Shaping a nanobody to fit cystatin-B

Cystatin-B, an inhibitor of cysteine proteases, poses a mixed chemical problem at this site. Hydrophobic side chains on its strands lie between a polar helix and loops with exposed backbone. A binder has to cover the greasy parts while offering new hydrogen bonds to the polar groups it takes away from water. The structures and outcomes described here are a model's predictions, plausible but untested by experiment.

The target sequence: MSDVICGGWSKTKKADEQTQKICENVKNQVEKEPQKNYAEFHAVEYRSQVVAGINYLIKVHVGGTNYLHLMVLHELPCNAGQEVVTGVQEHHHKDDPLVPF

The starting nanobody: QVQLVETGGGLVQAGGSLRLSCAASGNISNILMTGWYRQAPGKQRELVAAILSDDNTAYADSVQGRFTISRDNAKNAVYLQMNSLTPEDTAVYFCNAVQLLWGSSYKLEPYWGQGTQVTVSS

Computed backbone of the complex, before any changes:
Amino acid sequence: MSDVICGGWSKTKKADEQTQKICENVKNQVEKEPQKNYAEFHAVEYRSQVVAGINYLIKVHVGGTNYLHLMVLHELPCNAGQEVVTGVQEHHHKDDPLVPF
Amino acid sequence: QVQLVETGGGLVQAGGSLRLSCAASGNISNILMTGWYRQAPGKQRELVAAILSDDNTAYADSVQGRFTISRDNAKNAVYLQMNSLTPEDTAVYFCNAVQLLWGSSYKLEPYWGQGTQVTVSS
Repeated sequence: MSDVICGGWSKTKKADEQTQKICENVKNQVEKEPQKNYAEFHAVEYRSQVVAGINYLIKVHVGGTNYLHLMVLHELPCNAGQEVVTGVQEHHHKDDPLVPF
Repeated sequence: QVQLVETGGGLVQAGGSLRLSCAASGNISNILMTGWYRQAPGKQRELVAAILSDDNTAYADSVQGRFTISRDNAKNAVYLQMNSLTPEDTAVYFCNAVQLLWGSSYKLEPYWGQGTQVTVSS
């Protein structure tokens, strides 16, 4: 019999240094699929969720009026500090709300 | 390094309450999550409750509504208030913290306390 951890998504919060470091760590995953090269990659806002790990949904400014929404999973127990990008939505705007996908 | 010390375990009758405390010391910057796990004899260790650095929380279904996790940042402590205890809650309870490190290498580093026994008698 397994017991399921029950976590909801947080409200949208301003990104902080930890959020930015998470984004920097997964940037190469985002750029490989699709093939991209972002000169700017600045976390702006995020939401968090506890699962069998921590889900982050992050708004990232990538230059001009262009934003990404990233879904990143920190698996627990973590292997060598790896995070996994589980989804990317492109072509968002600054004021688009963070909606789990 | 982070050191975690649990206190508050013991023997309690069914229906009773206990409050566990986890005190953290050492280099405690950038802890992303602190949680309570438990391990009953012959079972795998399971996550019971967690609190993130942004105060978001989660609970195992079996303890939802009975257990409350909270944090006191001034004391560098995390608490688990356990109410309406049953014999099924009998286990060793472990405090866990996950720290994000990003100096010369980027990694998530887990730390564990020694555990505290909780025994619920009928």

Residues are numbered sequentially along each chain, not by an antibody scheme. Every substitution is in the nanobody, and each variant is compared with its parent, the best design so far.

The first variant is V98L+L101N+K107S, all in the CDR3 loop. Val98 grazes target Leu76, while Leu101 and Lys107 make no lasting contact. Predicted binding goes up, and this becomes the parent. Leu98 still only grazes Leu76, Asn101 stays free and Ser107 brushes target Gly81, so the contacts do not explain the gain.

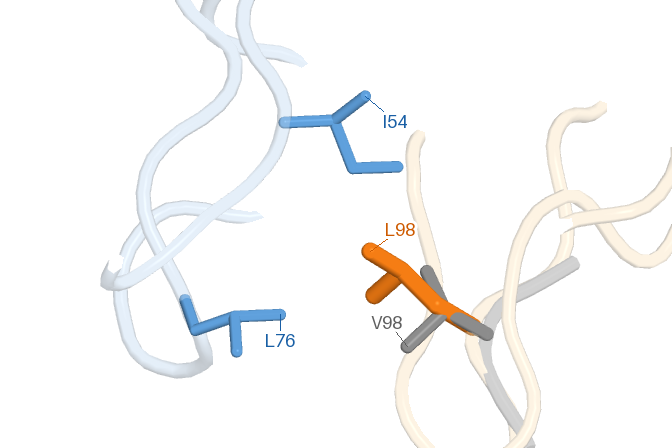
V98L beside target Ile54 and Leu76, with the old side chain gray, the new one orange and target residues blue. These views use one predicted model apiece and draw its polar contacts as dashes; the discussion ignores those that don't recur across predictions.

L100Q changes a CDR3 leucine that lightly touches Gln18 and Ile22 on the target helix. Computed affinity declines sharply from the parent. The model finds no convincing way to seat the variant, a larger effect than such light contacts can explain.

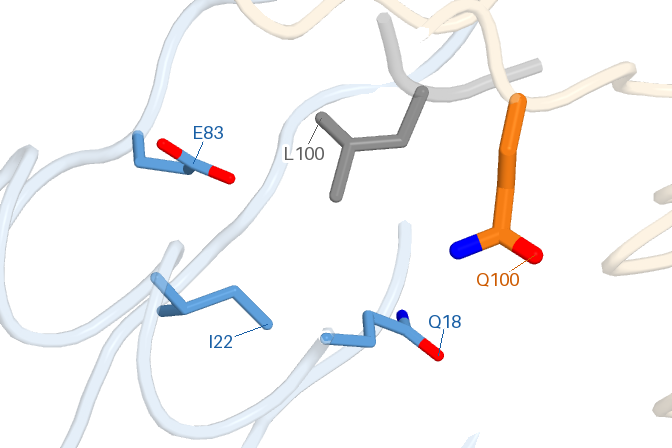
L100Q near target Gln18, Ile22 and Glu83.

N30L+N56I+W102Q reaches into all three binding loops. Asn30 hydrogen-bonds to target Gln18, Asn56 bonds to the target backbone at Gly8 and Ser48, and Trp102 lies against target Glu17, Gln18 and Lys21. The modelled hold is far looser, with no reliable pose. Isoleucine cannot make asparagine's side-chain bonds and glutamine lacks tryptophan's broad face, but any of the three changes could be responsible.

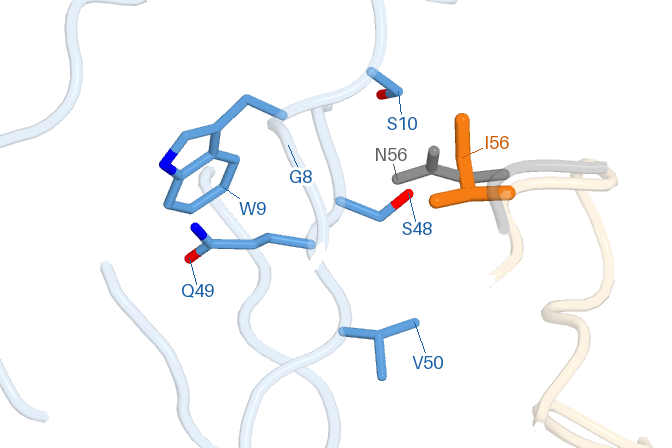
N56I among target Gly8, Ser10 and Ser48.

P110Y replaces a CDR3 proline that skims target Pro77 and Ala80. Swap it in and the nanobody is predicted to bind much like the parent, which stays. Tyr110 rests against target Leu76 and Pro77, but the added contact brings no clear benefit here.

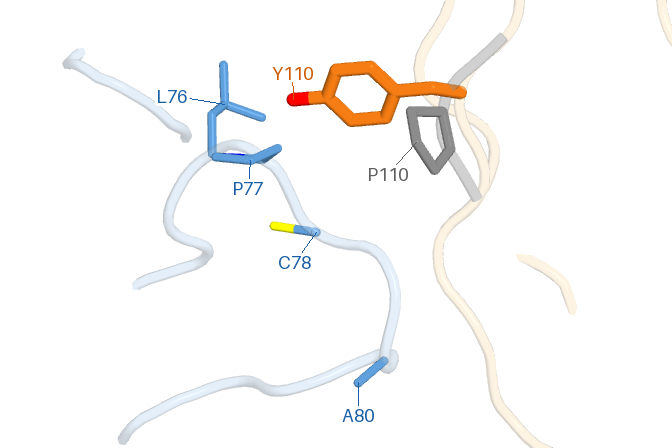
P110Y beside target Leu76, Pro77 and Ala80.

In S53A+N56Y+L100Y, CDR2's Ser53 starts out hydrogen-bonded to target Gln18, Asn56 holds the target backbone and Leu100 brushes the helix. Predicted binding drops steeply, and the variant cannot be placed with confidence. Lost hydrogen bonds or crowding by the new rings could account for it.

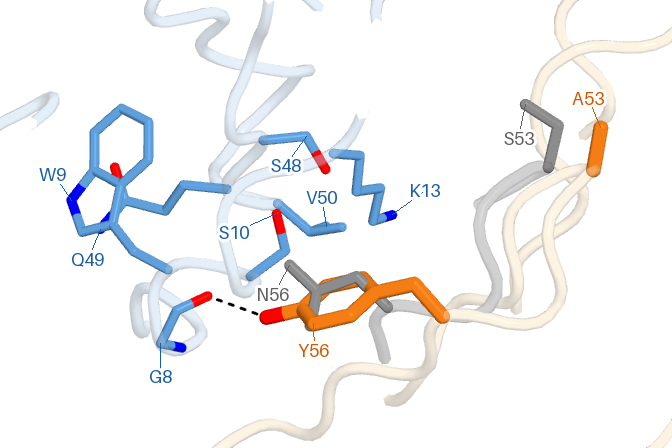
N56Y and S53A with target Gly8, Ser10, Lys13 and Ser48.

A58G+L100Q+S104P alters a CDR2 alanine nestled against target Ile5 and Val50, the leucine by the helix, and a CDR3 serine with no steady partner. Computed affinity improves, making this the new parent. Gly58 lies lightly along target Ile5 to Gly7, while Gln100 leans on target Gln18 and bonds to its backbone. Nanobody Asp61 gains a backbone bond to target Val4, though Asn30 loses its bond to Gln18.

Since L100Q alone is strongly disfavored, its effect appears to depend on its companions. Glycine may let the target's N-terminal segment settle closer, or proline may stiffen CDR3 in a shape that suits glutamine. This variant cannot separate the two.

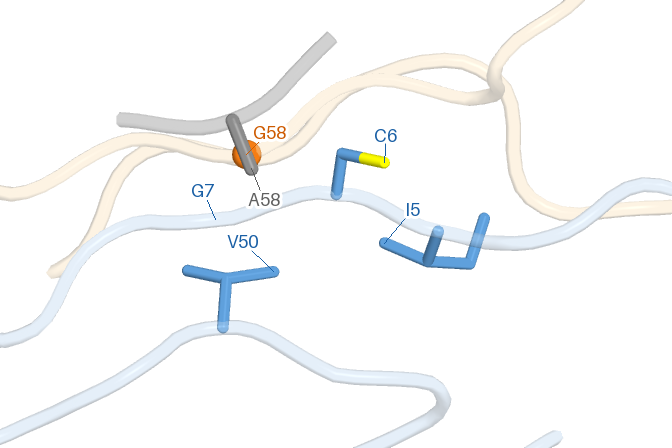
A58G next to target Ile5, Cys6, Gly7 and Val50.

L52V shortens a CDR2 leucine that sits on Val50 and Ile54 in the target's strands. It leaves the predicted hold looser. Val52 only skims target Val50 and Tyr56, suggesting that this hydrophobic patch needs leucine's reach as well as its greasiness.

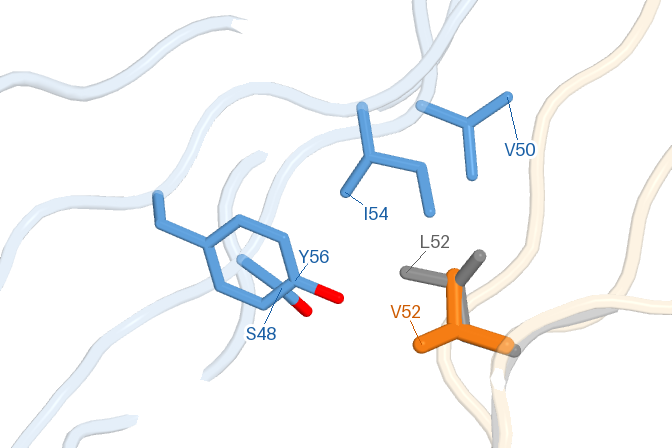
L52V facing target Val50, Ile54 and Tyr56.

In I31N+D54S+G58R, Ile31 of CDR1 grazes target Gln18 and Gly58 borders the N-terminal segment. Asp54, in CDR2, forms a salt bridge with target Lys13 and hydrogen bonds with target Tyr46 and Ser48. The nanobody ends up a much weaker predicted binder, without a dependable pose. Serine gives up the charge that pairs with lysine, and arginine may not fit where glycine does, so either could contribute.

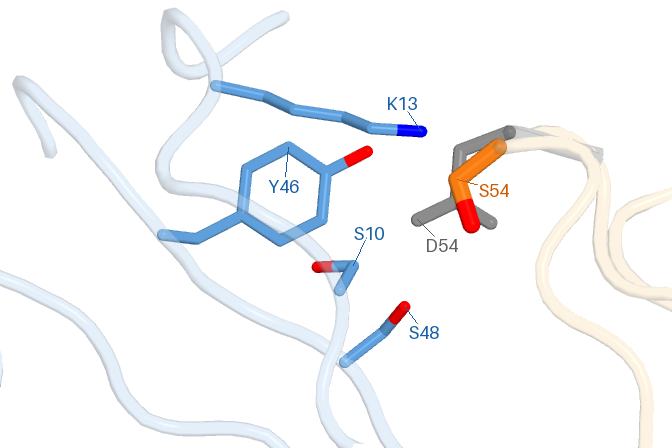
D54S, laid onto the parent's pose, with target Lys13, Tyr46 and Ser48.

G58W+W102H+E109M changes that same glycine, the tryptophan on the target helix, and a CDR3 glutamate just reaching target Ala80. Modelled binding falls a long way, and no trustworthy complex emerges. The variant plausibly adds bulk where space is short while shrinking the ring that covers the helix.

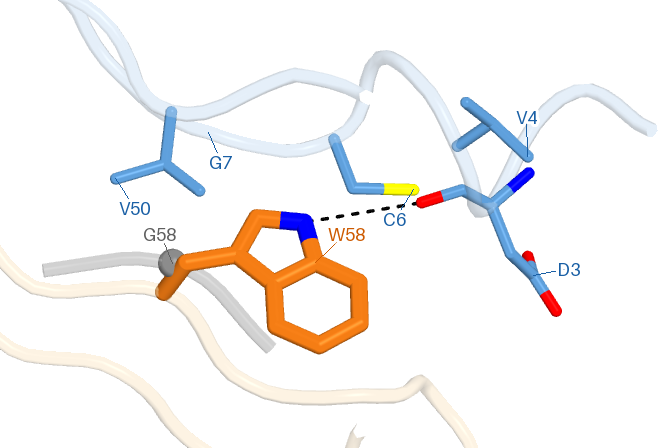
G58W near target Val4, Cys6, Gly7 and Val50.

Y59P replaces a CDR2 tyrosine whose backbone hydrogen-bonds to that of target Cys6. Expected affinity declines. Pro59 rests on target Ile5, but nanobody Ala60 loses contact with target Asp3, and Asp61 loses its backbone bond to target Val4. Proline has no amide hydrogen and restricts the chain's shape, which probably disrupts the pairing of the two backbones.

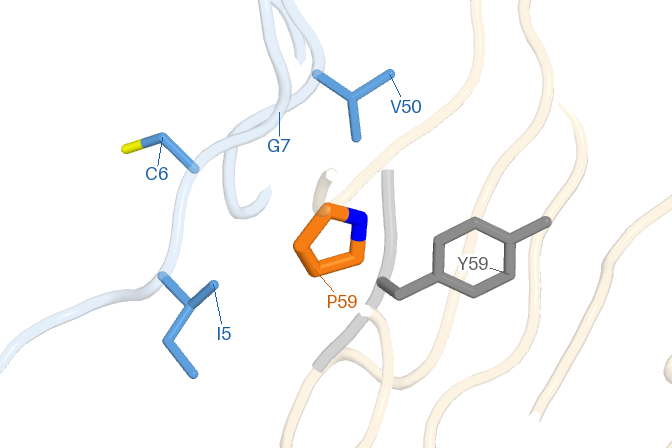
Y59P alongside target Ile5, Cys6 and Gly7.

L32T changes a CDR1 leucine lying against target Gln18. The predicted hold stays about as it was, and the parent is retained. Thr32 hydrogen-bonds to Gln18, but nanobody Ser53 loses its own bond there, and Gln100 switches from that residue's backbone to its side chain. The exchanges seem to cancel.

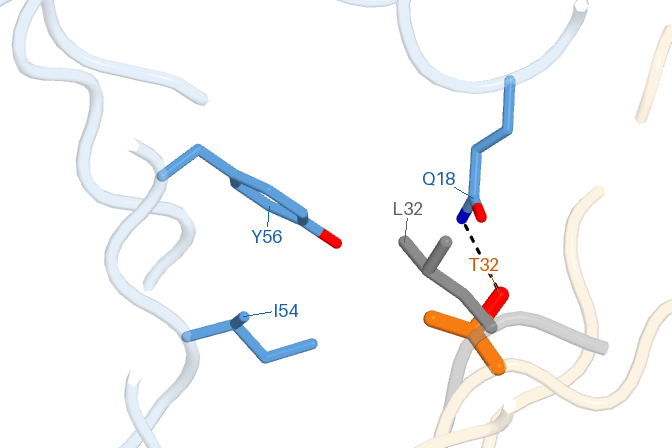
L32T with target Gln18, Ile54 and Tyr56.

G58Y+Y59D+L108F alters two residues along the target's N-terminal segment and a CDR3 leucine resting on target His74 and Glu83. With these swaps the nanobody is expected to bind far more weakly, and its placement is uncertain. Crowding at position 58 or 108 is a possible cause, though Y59D may share the blame.

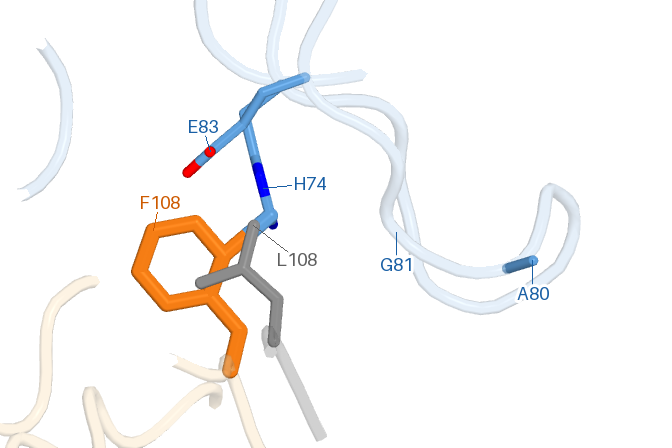
L108F beside target His74, Gly81 and Glu83.

N56M+W102N+Y106Q replaces the backbone-binding asparagine, the tryptophan on the helix, and a CDR3 tyrosine that covers target Lys21 and Asn25 and hydrogen-bonds to target Glu83. Predicted binding is sharply down. Met56 touches target Ser10 without the old hydrogen bonds, Asn102 hardly reaches Lys21, and Gln106 bonds to the backbone of Asn25 but lets go of Glu83. The smaller amides probably cannot replace the aromatic cover on the helix, and the lost bonds at position 56 may add to the cost.

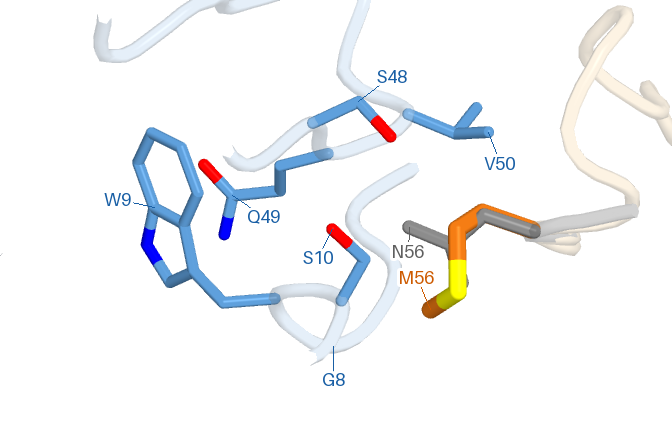
N56M among target Gly8, Ser10 and Ser48.

P110Y returns on the current parent, where Pro110 grazes target Cys78. Computed affinity improves, and the substitution is carried forward. Tyr110 now lies against target Gly81, whereas earlier it met Leu76 and Pro77. Glycine leaves backbone exposed for a flat ring to rest on, and the intervening substitutions may have positioned CDR3 to use it.

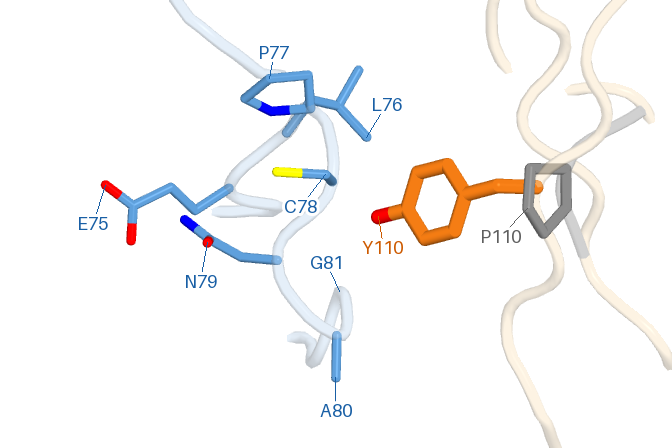
P110Y beside the target loop from Glu75 to Gly81.

I28T changes a CDR1 isoleucine with no persistent target contact. The modelled hold is essentially unchanged, so the parent stays. Thr28 is equally out of reach, which probably explains the indifference.

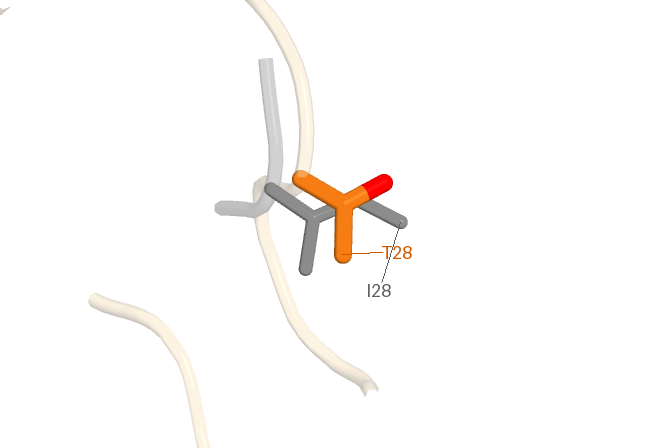
I28T, with no target residue close enough to show.

S29L+T34I+G103D changes two CDR1 residues and a CDR3 glycine, none in steady contact with the target. The resulting nanobody is predicted to bind about like the parent and is not adopted. The new side chains also stay off the target.

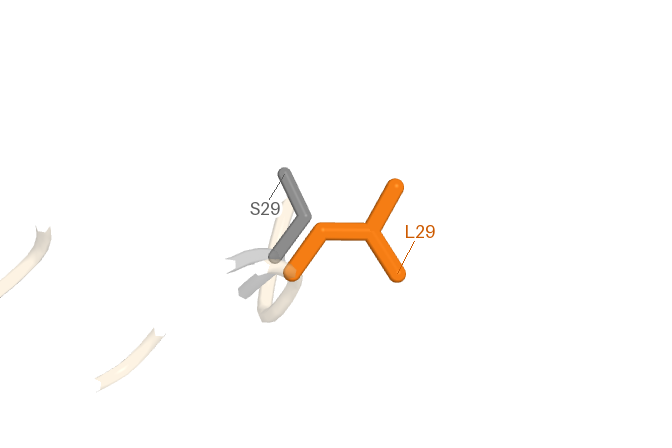
S29L, with no target residue near enough to draw.

G103D alone replaces that noncontacting glycine, next to nanobody Trp102. Predicted binding goes down. Asp103 finds no partner, while Gln100 and Trp102 stop resting on target Gln18 and Leu98 leaves target His74. Losing glycine's flexibility may shift the loop. If so, S29L or T34I offsets the cost in the previous variant, in a way the contacts do not reveal.

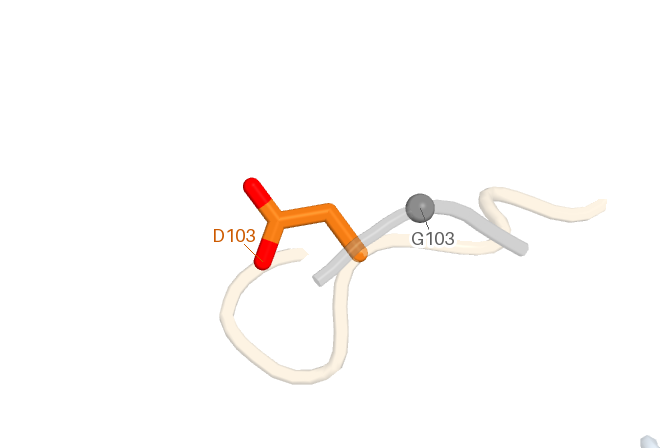
G103D, with no target residue within drawing range.

M33I+G58D+L108W changes a CDR1 methionine lying on target Ile54, the glycine by target Ile5 and Gly7, and the leucine on target His74 and Glu83. Computed affinity declines greatly, with no credible pose. A charge beside hydrophobic residues or an oversized ring could be the cause, but no substitution is isolated.

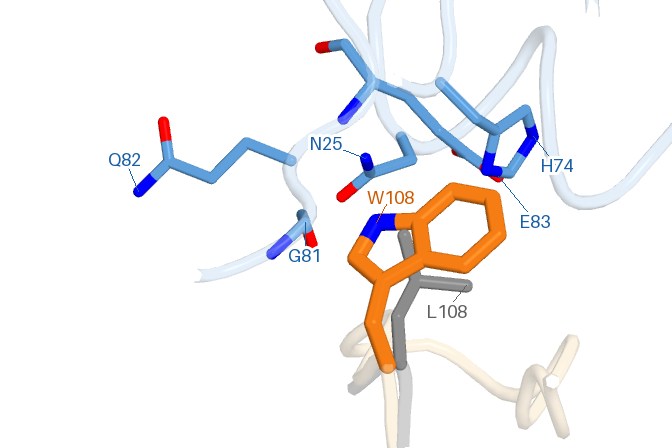
L108W, laid onto the parent's pose, with target Asn25, His74 and Glu83.

The best design overall carries A58G+V98L+L100Q+L101N+S104P+K107S+P110Y and is predicted to bind far better than the start, with a confidently modelled interface.

Its sequence: QVQLVETGGGLVQAGGSLRLSCAASGNISNILMTGWYRQAPGKQRELVAAILSDDNTGYADSVQGRFTISRDNAKNAVYLQMNSLTPEDTAVYFCNALQQNWGPSYSLEYYWGQGTQVTVSS

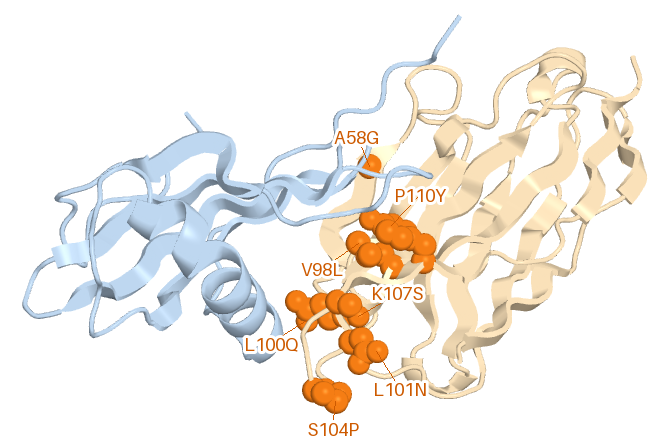
The whole final complex, with the target pale blue, the nanobody pale orange and side chains that differ from the start as orange spheres.

The predictions favor a binder that matches each part of this site. In CDR2, that means a full-length leucine at 52 over target Val50 and Ile54, an acid at 54 facing target Lys13, and a small amide at 56 bonding to the target backbone. Along the target's N-terminal segment, they favor a tiny residue at 58 and a backbone free to hydrogen-bond from 59 to 62. In CDR3, they favor aromatics at 102 and 106 over the helix and leucine at 108 against target His74, with Gln100 and Tyr110 suitable only in the company of certain other substitutions.

Single substitutions argue against shortening Leu52, putting proline at 59 or introducing Asp103 by itself. Bulk or charge at 58, large rings at 108, and loss of Asp54, Asn56 or the aromatics on the helix also look best avoided, although that evidence comes only from combined changes.